Biochemist: Burying a carboxylate costs it its water, and this site, on a CHRD domain-containing protein from Streptomyces, sets acidic loops beside nonpolar strand residues and a stretch of helix. How does an antibody Fv cover all that?

The target is: MPDRKDFDTGPIVFGDGVAAGGNAHLSVFSDGTYSMTGHFHASGLPSYDVSVVFIVADDEGRPISFGHTGRVHGTLEPGSRDHDFAGTENDPMIQQLWPTGFGDQGEWKANVNINIQEMIDAAKNDVSDAALVASVFV

The starting Fv, numbered sequentially along each chain, is: VH: EVQLVQSGAEVKKPGESLKISCRGSGYITTYVWIGWVRQMPGKGLEWMGIIHIYKSDARYSPSFQGQVTISADKSINTAYLQWSSLKASDTAMYYCARTISLSDLDRIRFRYWGQGTLVTVSS VL: DIQMTQSPSSLSASVGDRVTITCRASQSDGKYLNWYQQKPGKTPKLLIYAASKLRSGVPSRFSGSGSGTDFTLTISSLQPEDFATYYCQQSYEGGLISFGQGTKVEIK

Predicted complex (target, then binder):
């Protein structure tokens, strides 16, 4: 069985009167497999596109980003208040970075009505321009 | 491969200033923190402080706050440890060590270490 | 201040012996307990991180355990190259770091 490491957002809370929330979970595996699961929910009148990004690195600081966006519908729009997601993919860079501790550290960010690439770009001020490698799970 | 290369051994007199360096090579990233660790002759490891190379955000052990200055030059991936006025009790081996932190500093482990800089302070 | 206390401070053992070193933290809010080995005249080397995870390339005779304030490093069958000083280390909120005082393992 490949080794695994897990990251969980817990309850996601947005400020500024945004009546949406959710949670997400990322698993990464030593064979390069990763899975992302989660749930978003709208509880008020407006609808939102909810995005989550996990940023995970090895002990040398080489990062990979894993993101998902889903729409949740408020009272004023037809459609579901809930968005569930689950997916499994492979990124060979996970396997390449595993020997140097990939998955021992990670963080996450979430926002509404912003695309995943913009979220990743806003986080990049903590990443060297010369070494950026990113996977986005959409 | 990540390597940390420290400046050479120093022989100093009390009251003199000193700045020693720790230069990183290999993969360069903005998640890097460099810690400084003192080892007095025959004694154990003592953490002095840690600095974020990119932001120059230095954090000090309470025992060393005000005793040394930790600084960085991100353009050459180098951290520094500096004394304004050395004492004989500053005689020790000084190591730099590298850790990564993405969100907070509660998961610090020093995987990579410099070779050490021996500082001797005597009259 | 934050204190890490190792026991024993030193020990003598023969090749093949089982060696156990303990580390006790003065506070329960410490995180990410690590173990380092330092041979005379050499730089420290990370052996174990997160209490029980072996760094790649570290022999399987080394193991770590514990949680909260009490942690243990075990060498199941001591080898000649294992005679060294061992240090535990934790980090705390705000980037505070504490090392144990060290445990010297000598040949009997």
């Amino acid at each position: 069985m490949p080794d695994r490491k897990d990251f969980d957002t817990g309850p996601i809370v947005f400020g500024d009167g945004v009546a949406a929330g959710g949670n997400a979970h990322l698993s990464v595996f030593s064979d390069g497999t990763y899975s992302m699961t989660g749930h978003f929910h709208a509880s008020g009148l407006p609808s939102y596109d909810v995005s989550v990004v996990f940023i995970v690195a090895d002990d040398e600081g080489r990062p990979i980003s894993f993101g998902h966006t889903g729409r949740v519908h408020g009272t004023l729009e037809p459609g579901s208040r809930d968005h569930d997601f689950a997916g499994t993919e492979n990124d060979p860079m996970i396997q390449q970075l595993w020997p140097t501790g990939f998955g021992d550290q990670g963080e996450w960010k979430a926002n509404v009505n912003i695309n995943i690439q913009e979220m990743i770009d806003a986080a990049k001020n903590d990443v060297s321009d010369a070494a950026l490698v990113a996977s986005v799970f959409v | 491969e990540v390597q940390l290369v420290q400046s050479g051994a120093e022989v100093k007199k009390p009251g003199e200033s000193l700045k020693i360096s720790c230069r990183g090579s290999g993969y360069i990233t903005t998640y890097v923190w460099i810690g400084w660790v003192r080892q007095m002759p025959g004694k154990g490891l003592e953490w002095m402080g840690i600095i974020h190379i990119y932001k120059s955000d230095a954090r000090y052990s309470p025992s060393f706050q005000g005793q040394v200055t930790i600084s960085a030059d991100k353009s050459i991936n180098t951290a520094y440890l500096q004394w304004s006025s050395l004492k004989a009790s500053d005689t020790a081996m000084y190591y730099c060590a590298r850790t990564i932190s993405l969100s907070d500093l509660d998961r610090i482990r020093f995987r990579y270490w410099g070779q050490g800089t021996l500082v001797t302070v005597s009259s | 201040d934050i204190q890490m206390t190792q026991s024993p401070s030193s020990l003598s053992a023969s090749v093949g012996d089982r060696v156990t070193i303990t580390c006790r933290a003065s506070q329960s809010d410490g995180k990410y307990l690590n173990w380092y080995q330092q041979k005379p005249g050499k730089t420290p080397k990370l052996l174990i991180y997160a209490a029980s995870k072996l760094r790649s390339g570290v022999p399987s005779r080394f193991s770590g355990s514990g949680s909260g304030t009490d942690f243990t490093l075990t060498i199941s069958s001591l080898q000649p190259e294992d005679f060294a000083t061992y240090y535990c280390q934790q980090s705390y909120e705000g980037g505070l770091i504490s090392f144990g005082q060290g445990t010297k393992v000598e040949i009997k």

Structural biologist: Every structure here, and every gain, loss or tie, is computed rather than measured. Initially, heavy-chain CDR-H3 lies against target D59, E60, D104 and Q105, while CDR-H1 reaches G61, P63 and V127. Each variant is compared with the parent, the best design so far.

Biochemist: Take heavy-chain S103F+Y112K with light-chain S56P. S103 rests on target E107, Y112 hydrogen-bonds to E60, and S56 grazes P99. Claim: variant and parent are predicted to bind about equally. True or false?

Structural biologist: False; it is predicted to bind worse, with no reliable pose. Phenylalanine may crowd target E107, or the tyrosine may be missed.

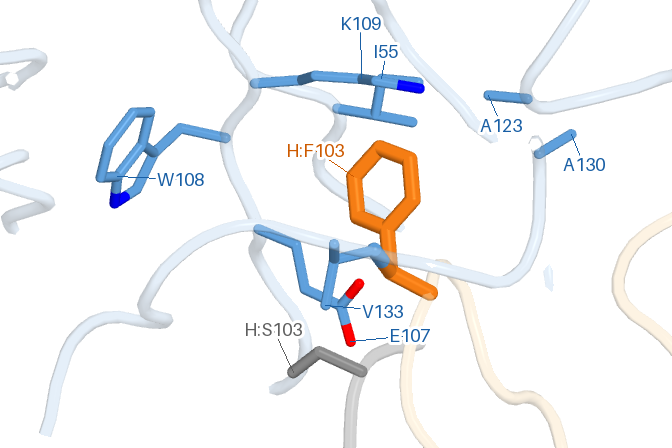
Heavy-chain S103F near target I55 and E107, with the old side chain gray, the new one orange and target residues blue. Throughout, dashed lines are the polar contacts of just the one model drawn; the text counts only contacts that most of the models share.

Biochemist: In heavy-chain R98K+I100Q, the arginine was hydrogen-bonding to the backbone of target D59 and E60, and the isoleucine lay against D59 through G61. Should I expect binding to stay intact or change?

Structural biologist: Expect a change for the worse. No placement is convincing. Lysine offers fewer hydrogen-bond donors, and glutamine makes a nonpolar contact polar; either could matter.

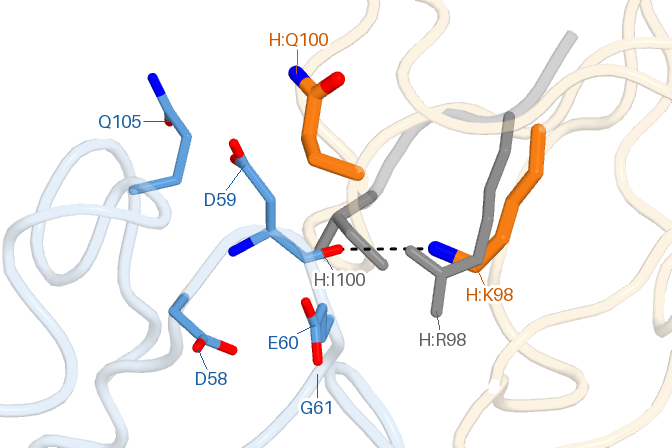
Heavy-chain R98K+I100Q with target D59, E60, G61 and Q105.

Biochemist: Heavy-chain R98H+S103G+R111N replaces that same arginine, the serine on target E107, and an arginine salt-bridged to D59. What does that do to affinity?

Structural biologist: It raises predicted affinity, and this becomes the parent. Heavy-chain H98 and N111 still touch target E60 and D59, but the backbone hydrogen bonds and salt bridge go, and G103 hardly reaches E107. The contacts don't explain the gain.

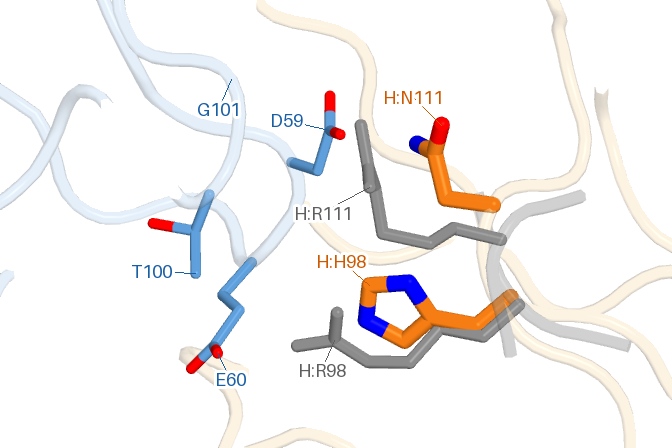
Heavy-chain R98H+R111N beside target D59 and E60.

Biochemist: Next is heavy-chain I28P+D57V+R109K. I28 brushes target D129, D57 has no stable contact, and R109 pairs with D59 and D104. Does it lose or gain affinity?

Structural biologist: It gains in the prediction, and all three swaps carry forward. Heavy-chain P28 sits against target G61 and R62, and K109 keeps both salt bridges. Heavy-chain K55 and N111 gain hydrogen bonds to the backbone of N125 and D59, respectively. Proline may stiffen CDR-H1, and losing an aspartate may suit an acidic target.

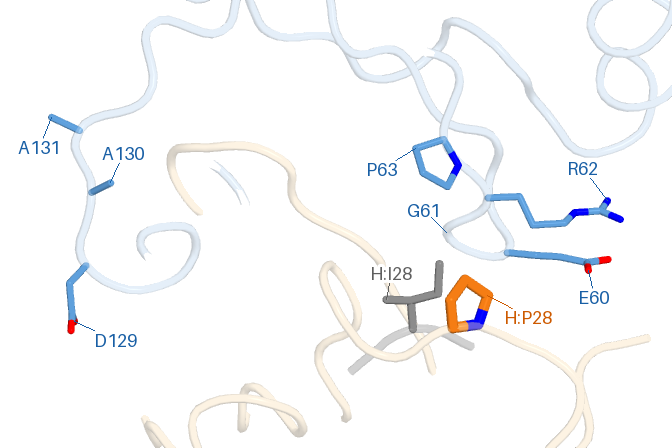
Heavy-chain I28P near target G61, R62 and D129.

Biochemist: For heavy-chain T30H+I100V, T30 touches target K124, while I100 touches D59 and G61 and bonds to Q105 through its backbone. True or false: predicted binding is about equal to the parent's?

Structural biologist: True, so the parent stays. Histidine still meets target K124, and valine keeps isoleucine's contacts and adds E60. Both aliphatic residues branch at the beta carbon, which probably makes them near substitutes.

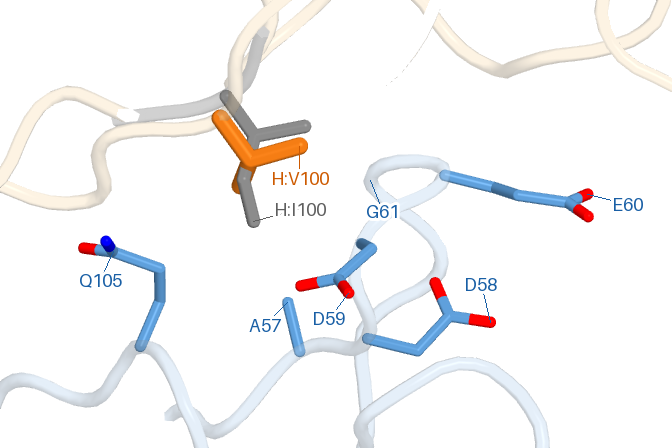
Heavy-chain I100V among target D59, E60, G61 and Q105.

Biochemist: Heavy-chain Y27W with light-chain S56I enlarges residues that only skim target E60 and P99, respectively. Should binding hold or shift?

Structural biologist: The computed shift is for the worse. Isoleucine settles on target P99, but tryptophan adds little. Heavy-chain I100 and Y112 gain contacts with E60, while K55, H98 and I100 lose packing against N125, E60 and Q105. Bulk at the rim may disturb the centre.

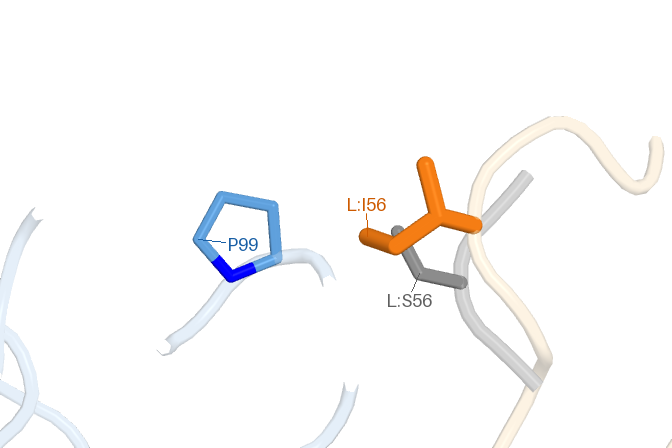
Light-chain S56I beside target P99.

Biochemist: Consider heavy-chain I100L+L102V with light-chain Y32S. I100 meets target D59, G61 and Q105, L102 covers I55, A57 and Q105 through E107, and Y32 grazes D104. What happens to affinity?

Structural biologist: Predicted affinity drops sharply, and no dependable pose emerges. Valine may be too short to span the target's strands as leucine does, though the other swaps could contribute.

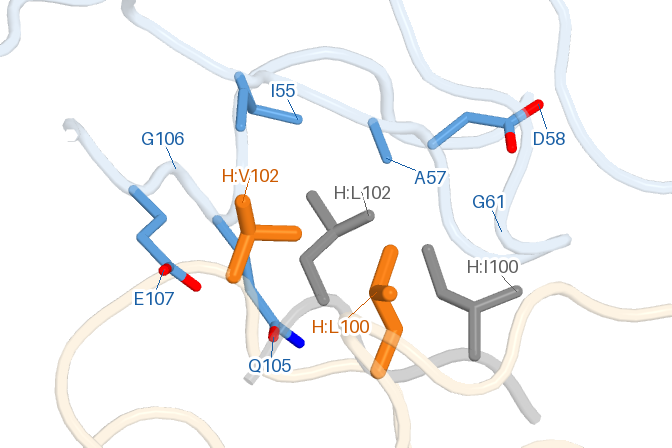
Heavy-chain I100L+L102V with target I55, A57, G61 and Q105.

Biochemist: In heavy-chain H52Q+H98R+R107E, the histidines were touching target V127 and E60, respectively, and R107's backbone was bonding to Q105. Loss or gain?

Structural biologist: A large predicted loss, with the placement uncertain. Putting glutamate for arginine near an acidic surface is a plausible cause, but it isn't isolated.

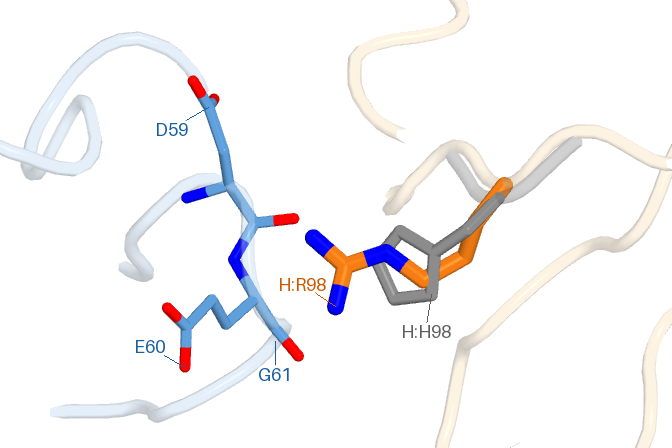
Heavy-chain H98R, laid onto the earlier design's pose, beside target D59, E60 and G61.

Biochemist: Heavy-chain T30I+K55Y+R107H changes the threonine on target K124, the lysine bonded to N125's backbone, and that same arginine. I claim it ties with the parent. True?

Structural biologist: False; modelled binding is far weaker and no pose is trustworthy. Two positive charges are largely gone, and tyrosine may fit poorly against the target's helix.

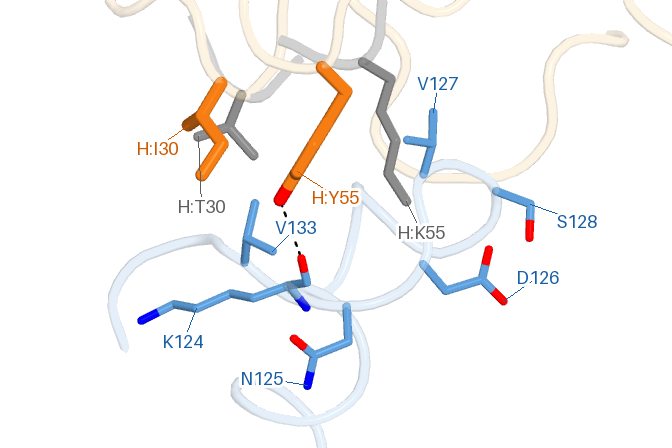
Heavy-chain T30I+K55Y near target K124, N125 and V127.

Biochemist: Now heavy-chain T30I+W33R+I100V. T30 meets target K124, W33 lies on S128, and I100 meets D59, G61 and Q105. Is binding left intact?

Structural biologist: No, it is expected to worsen. Yet heavy-chain I30 adds target V127, R33 forms a salt bridge with D129, and V100 keeps its contacts. Heavy-chain K55 loses its packing on N125. An exposed salt bridge may not repay the loss of tryptophan's broad ring.

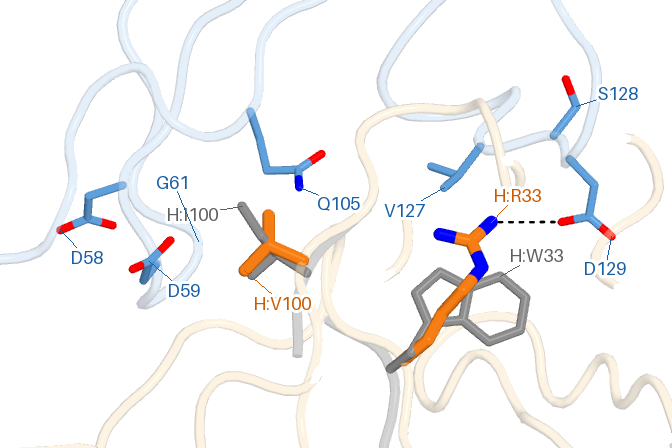
Heavy-chain W33R+I100V with target D59, Q105, S128 and D129.

Biochemist: Heavy-chain Y31E with light-chain Y32K replaces one tyrosine lying on target P63 and V127 and another grazing D104. What does that do to affinity?

Structural biologist: It greatly reduces predicted affinity, leaving no credible pose. A carboxylate against proline and valine would shed water with no partner to compensate, so I suspect the heavy-chain swap.

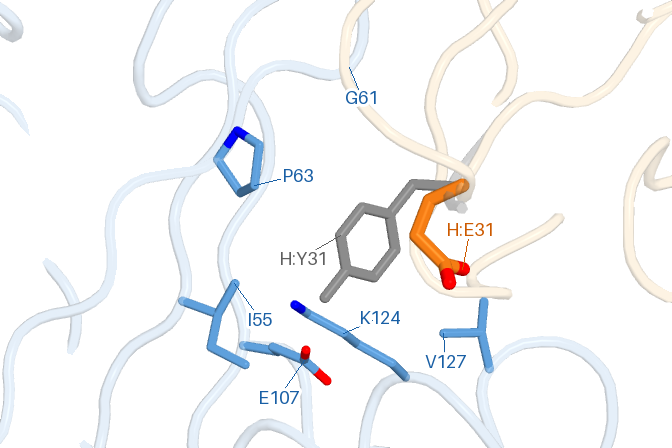
Heavy-chain Y31E, laid onto the earlier design's pose, near target I55, P63 and V127.

Biochemist: With heavy-chain L102I+N111D+Y112L, L102 was covering the strands around target A57, N111 bonding to D59's backbone, and Y112 touching E60. Does affinity fall or rise?

Structural biologist: It falls steeply in the prediction, and the pose is unresolved. Aspartate would likely repel target D59, and isoleucine branches closer to the backbone than leucine, so it may fit the strands badly.

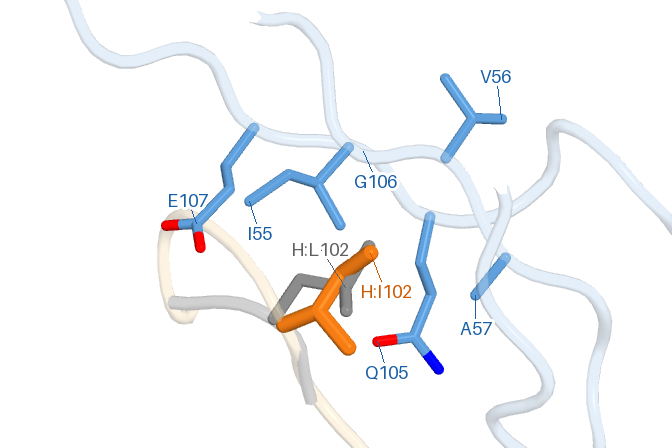
Heavy-chain L102I against target I55, A57, Q105 and E107.

Biochemist: Heavy-chain I100Y with light-chain K53T alters the isoleucine between target D59, G61 and Q105, and a lysine just reaching V138. About equal to the parent, true or false?

Structural biologist: False; computed binding is much worse, with no reliable placement. The ring may be too large for a spot that accepts isoleucine and valine, although a positive charge is also lost.

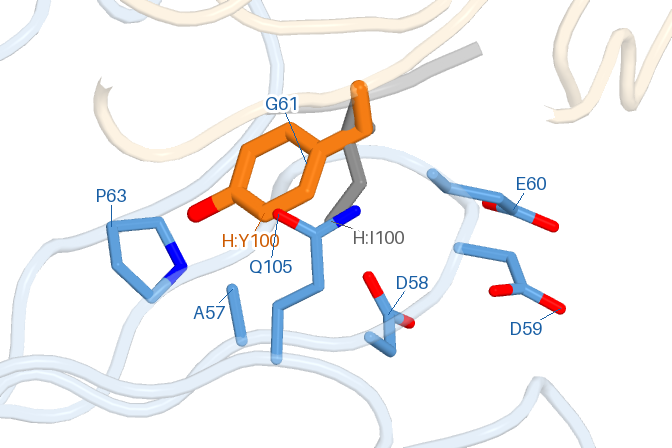
Heavy-chain I100Y with target D59, G61 and Q105.

Biochemist: In heavy-chain A58T+I100V, A58 has no lasting target contact, and I100 again meets D59, G61 and Q105. Should I expect any change?

Structural biologist: Yes, a predicted improvement, making this the parent. Heavy-chain V100 keeps those contacts, T58 makes none, and H98 gains a hydrogen bond to target E60's backbone. Valine also appears in a tie and a loss, so it can't take the credit alone; the effect may be indirect.

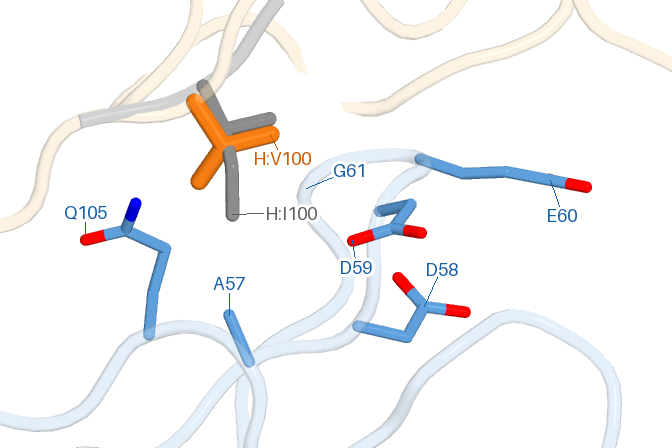
Heavy-chain I100V beside target A57, D59, G61 and Q105.

Biochemist: Take heavy-chain K55R+H98R+N111S. K55 touches target N125 and S128, while H98 and N111 bond to the backbone of E60 and D59, respectively. How does affinity respond?

Structural biologist: The modelled affinity is far lower. Heavy-chain R55 bonds to target K124's backbone and R98 keeps histidine's contacts, but S111 lacks the hydrogen bond to D59. Heavy-chain V100 also leaves D59, and Y31 leaves I55. A looser grip on the acidic loop may be responsible.

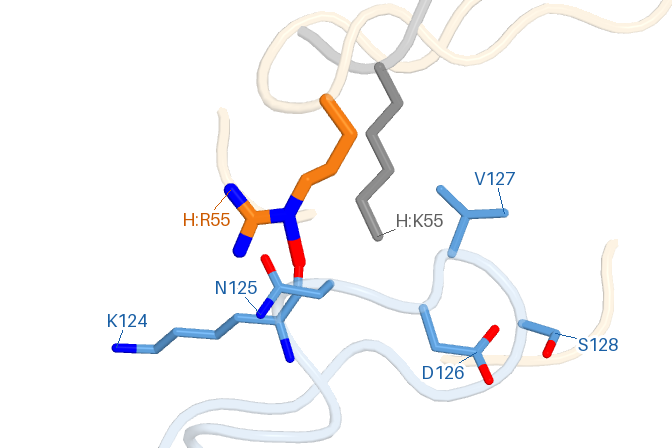
Heavy-chain K55R along target K124, N125, V127 and S128.

Biochemist: Heavy-chain T29S with light-chain R55K changes a threonine lacking stable contacts and an arginine skimming target D59. Does it lose or gain?

Structural biologist: It loses predicted affinity. The lysine forms a salt bridge with target D59, but heavy-chain H98 loses its bond to E60's backbone. That may be a poor trade.

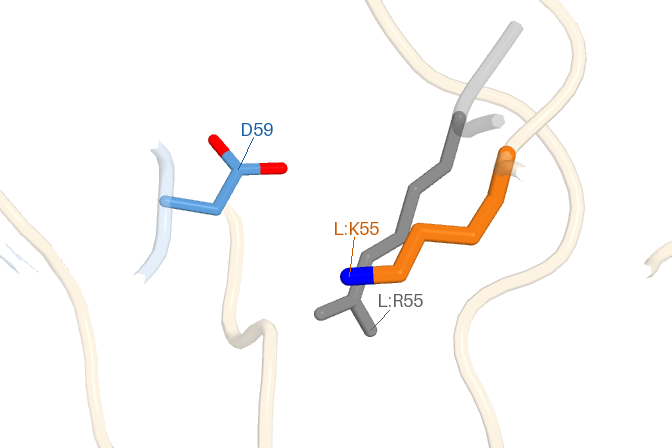
Light-chain R55K beside target D59.

Biochemist: Which design comes out best overall?

Structural biologist: The one carrying heavy-chain I28P+D57V+A58T+R98H+I100V+S103G+R109K+R111N, with the light chain unchanged. It is predicted to bind far better than the start, though confidence in its interface is only moderate.

Its sequence is: VH: EVQLVQSGAEVKKPGESLKISCRGSGYPTTYVWIGWVRQMPGKGLEWMGIIHIYKSVTRYSPSFQGQVTISADKSINTAYLQWSSLKASDTAMYYCAHTVSLGDLDRIKFNYWGQGTLVTVSS VL: DIQMTQSPSSLSASVGDRVTITCRASQSDGKYLNWYQQKPGKTPKLLIYAASKLRSGVPSRFSGSGSGTDFTLTISSLQPEDFATYYCQQSYEGGLISFGQGTKVEIK

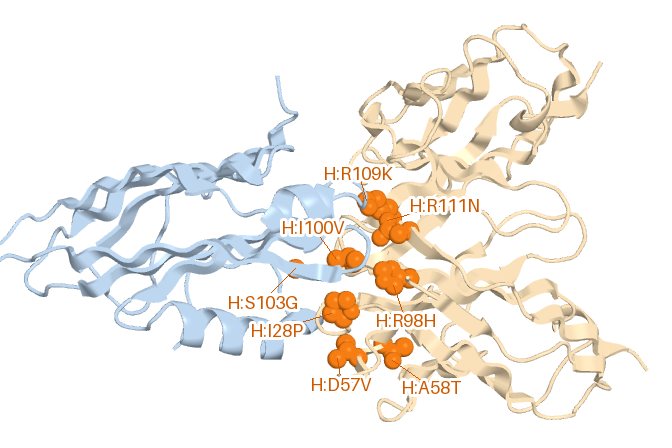
The whole final complex, with the target pale blue, the binder pale orange and side chains that differ from the start as orange spheres.

Biochemist: So what does this target want from a binder?

Structural biologist: The predictions favor compact nonpolar side chains ringed by polar partners. On the heavy chain, that means valine or isoleucine at 100, its backbone bonded to target Q105, and leucine at 102 across the strands. H98 and N111 hydrogen-bond to the acidic loop's backbone, while a positive residue at 109 pairs with target D59 and D104. Heavy-chain P28 and Y31 cover the patch around target G61 and P63, K55 meets the helix, and light-chain Y32 and Y49 hold D104.

They disfavor new carboxylates facing the site, large rings at heavy-chain 100 or 103, and beta-branching at 102. An extra salt bridge is no guarantee of a predicted gain either. Since the swaps all come in groups, each preference remains an inference.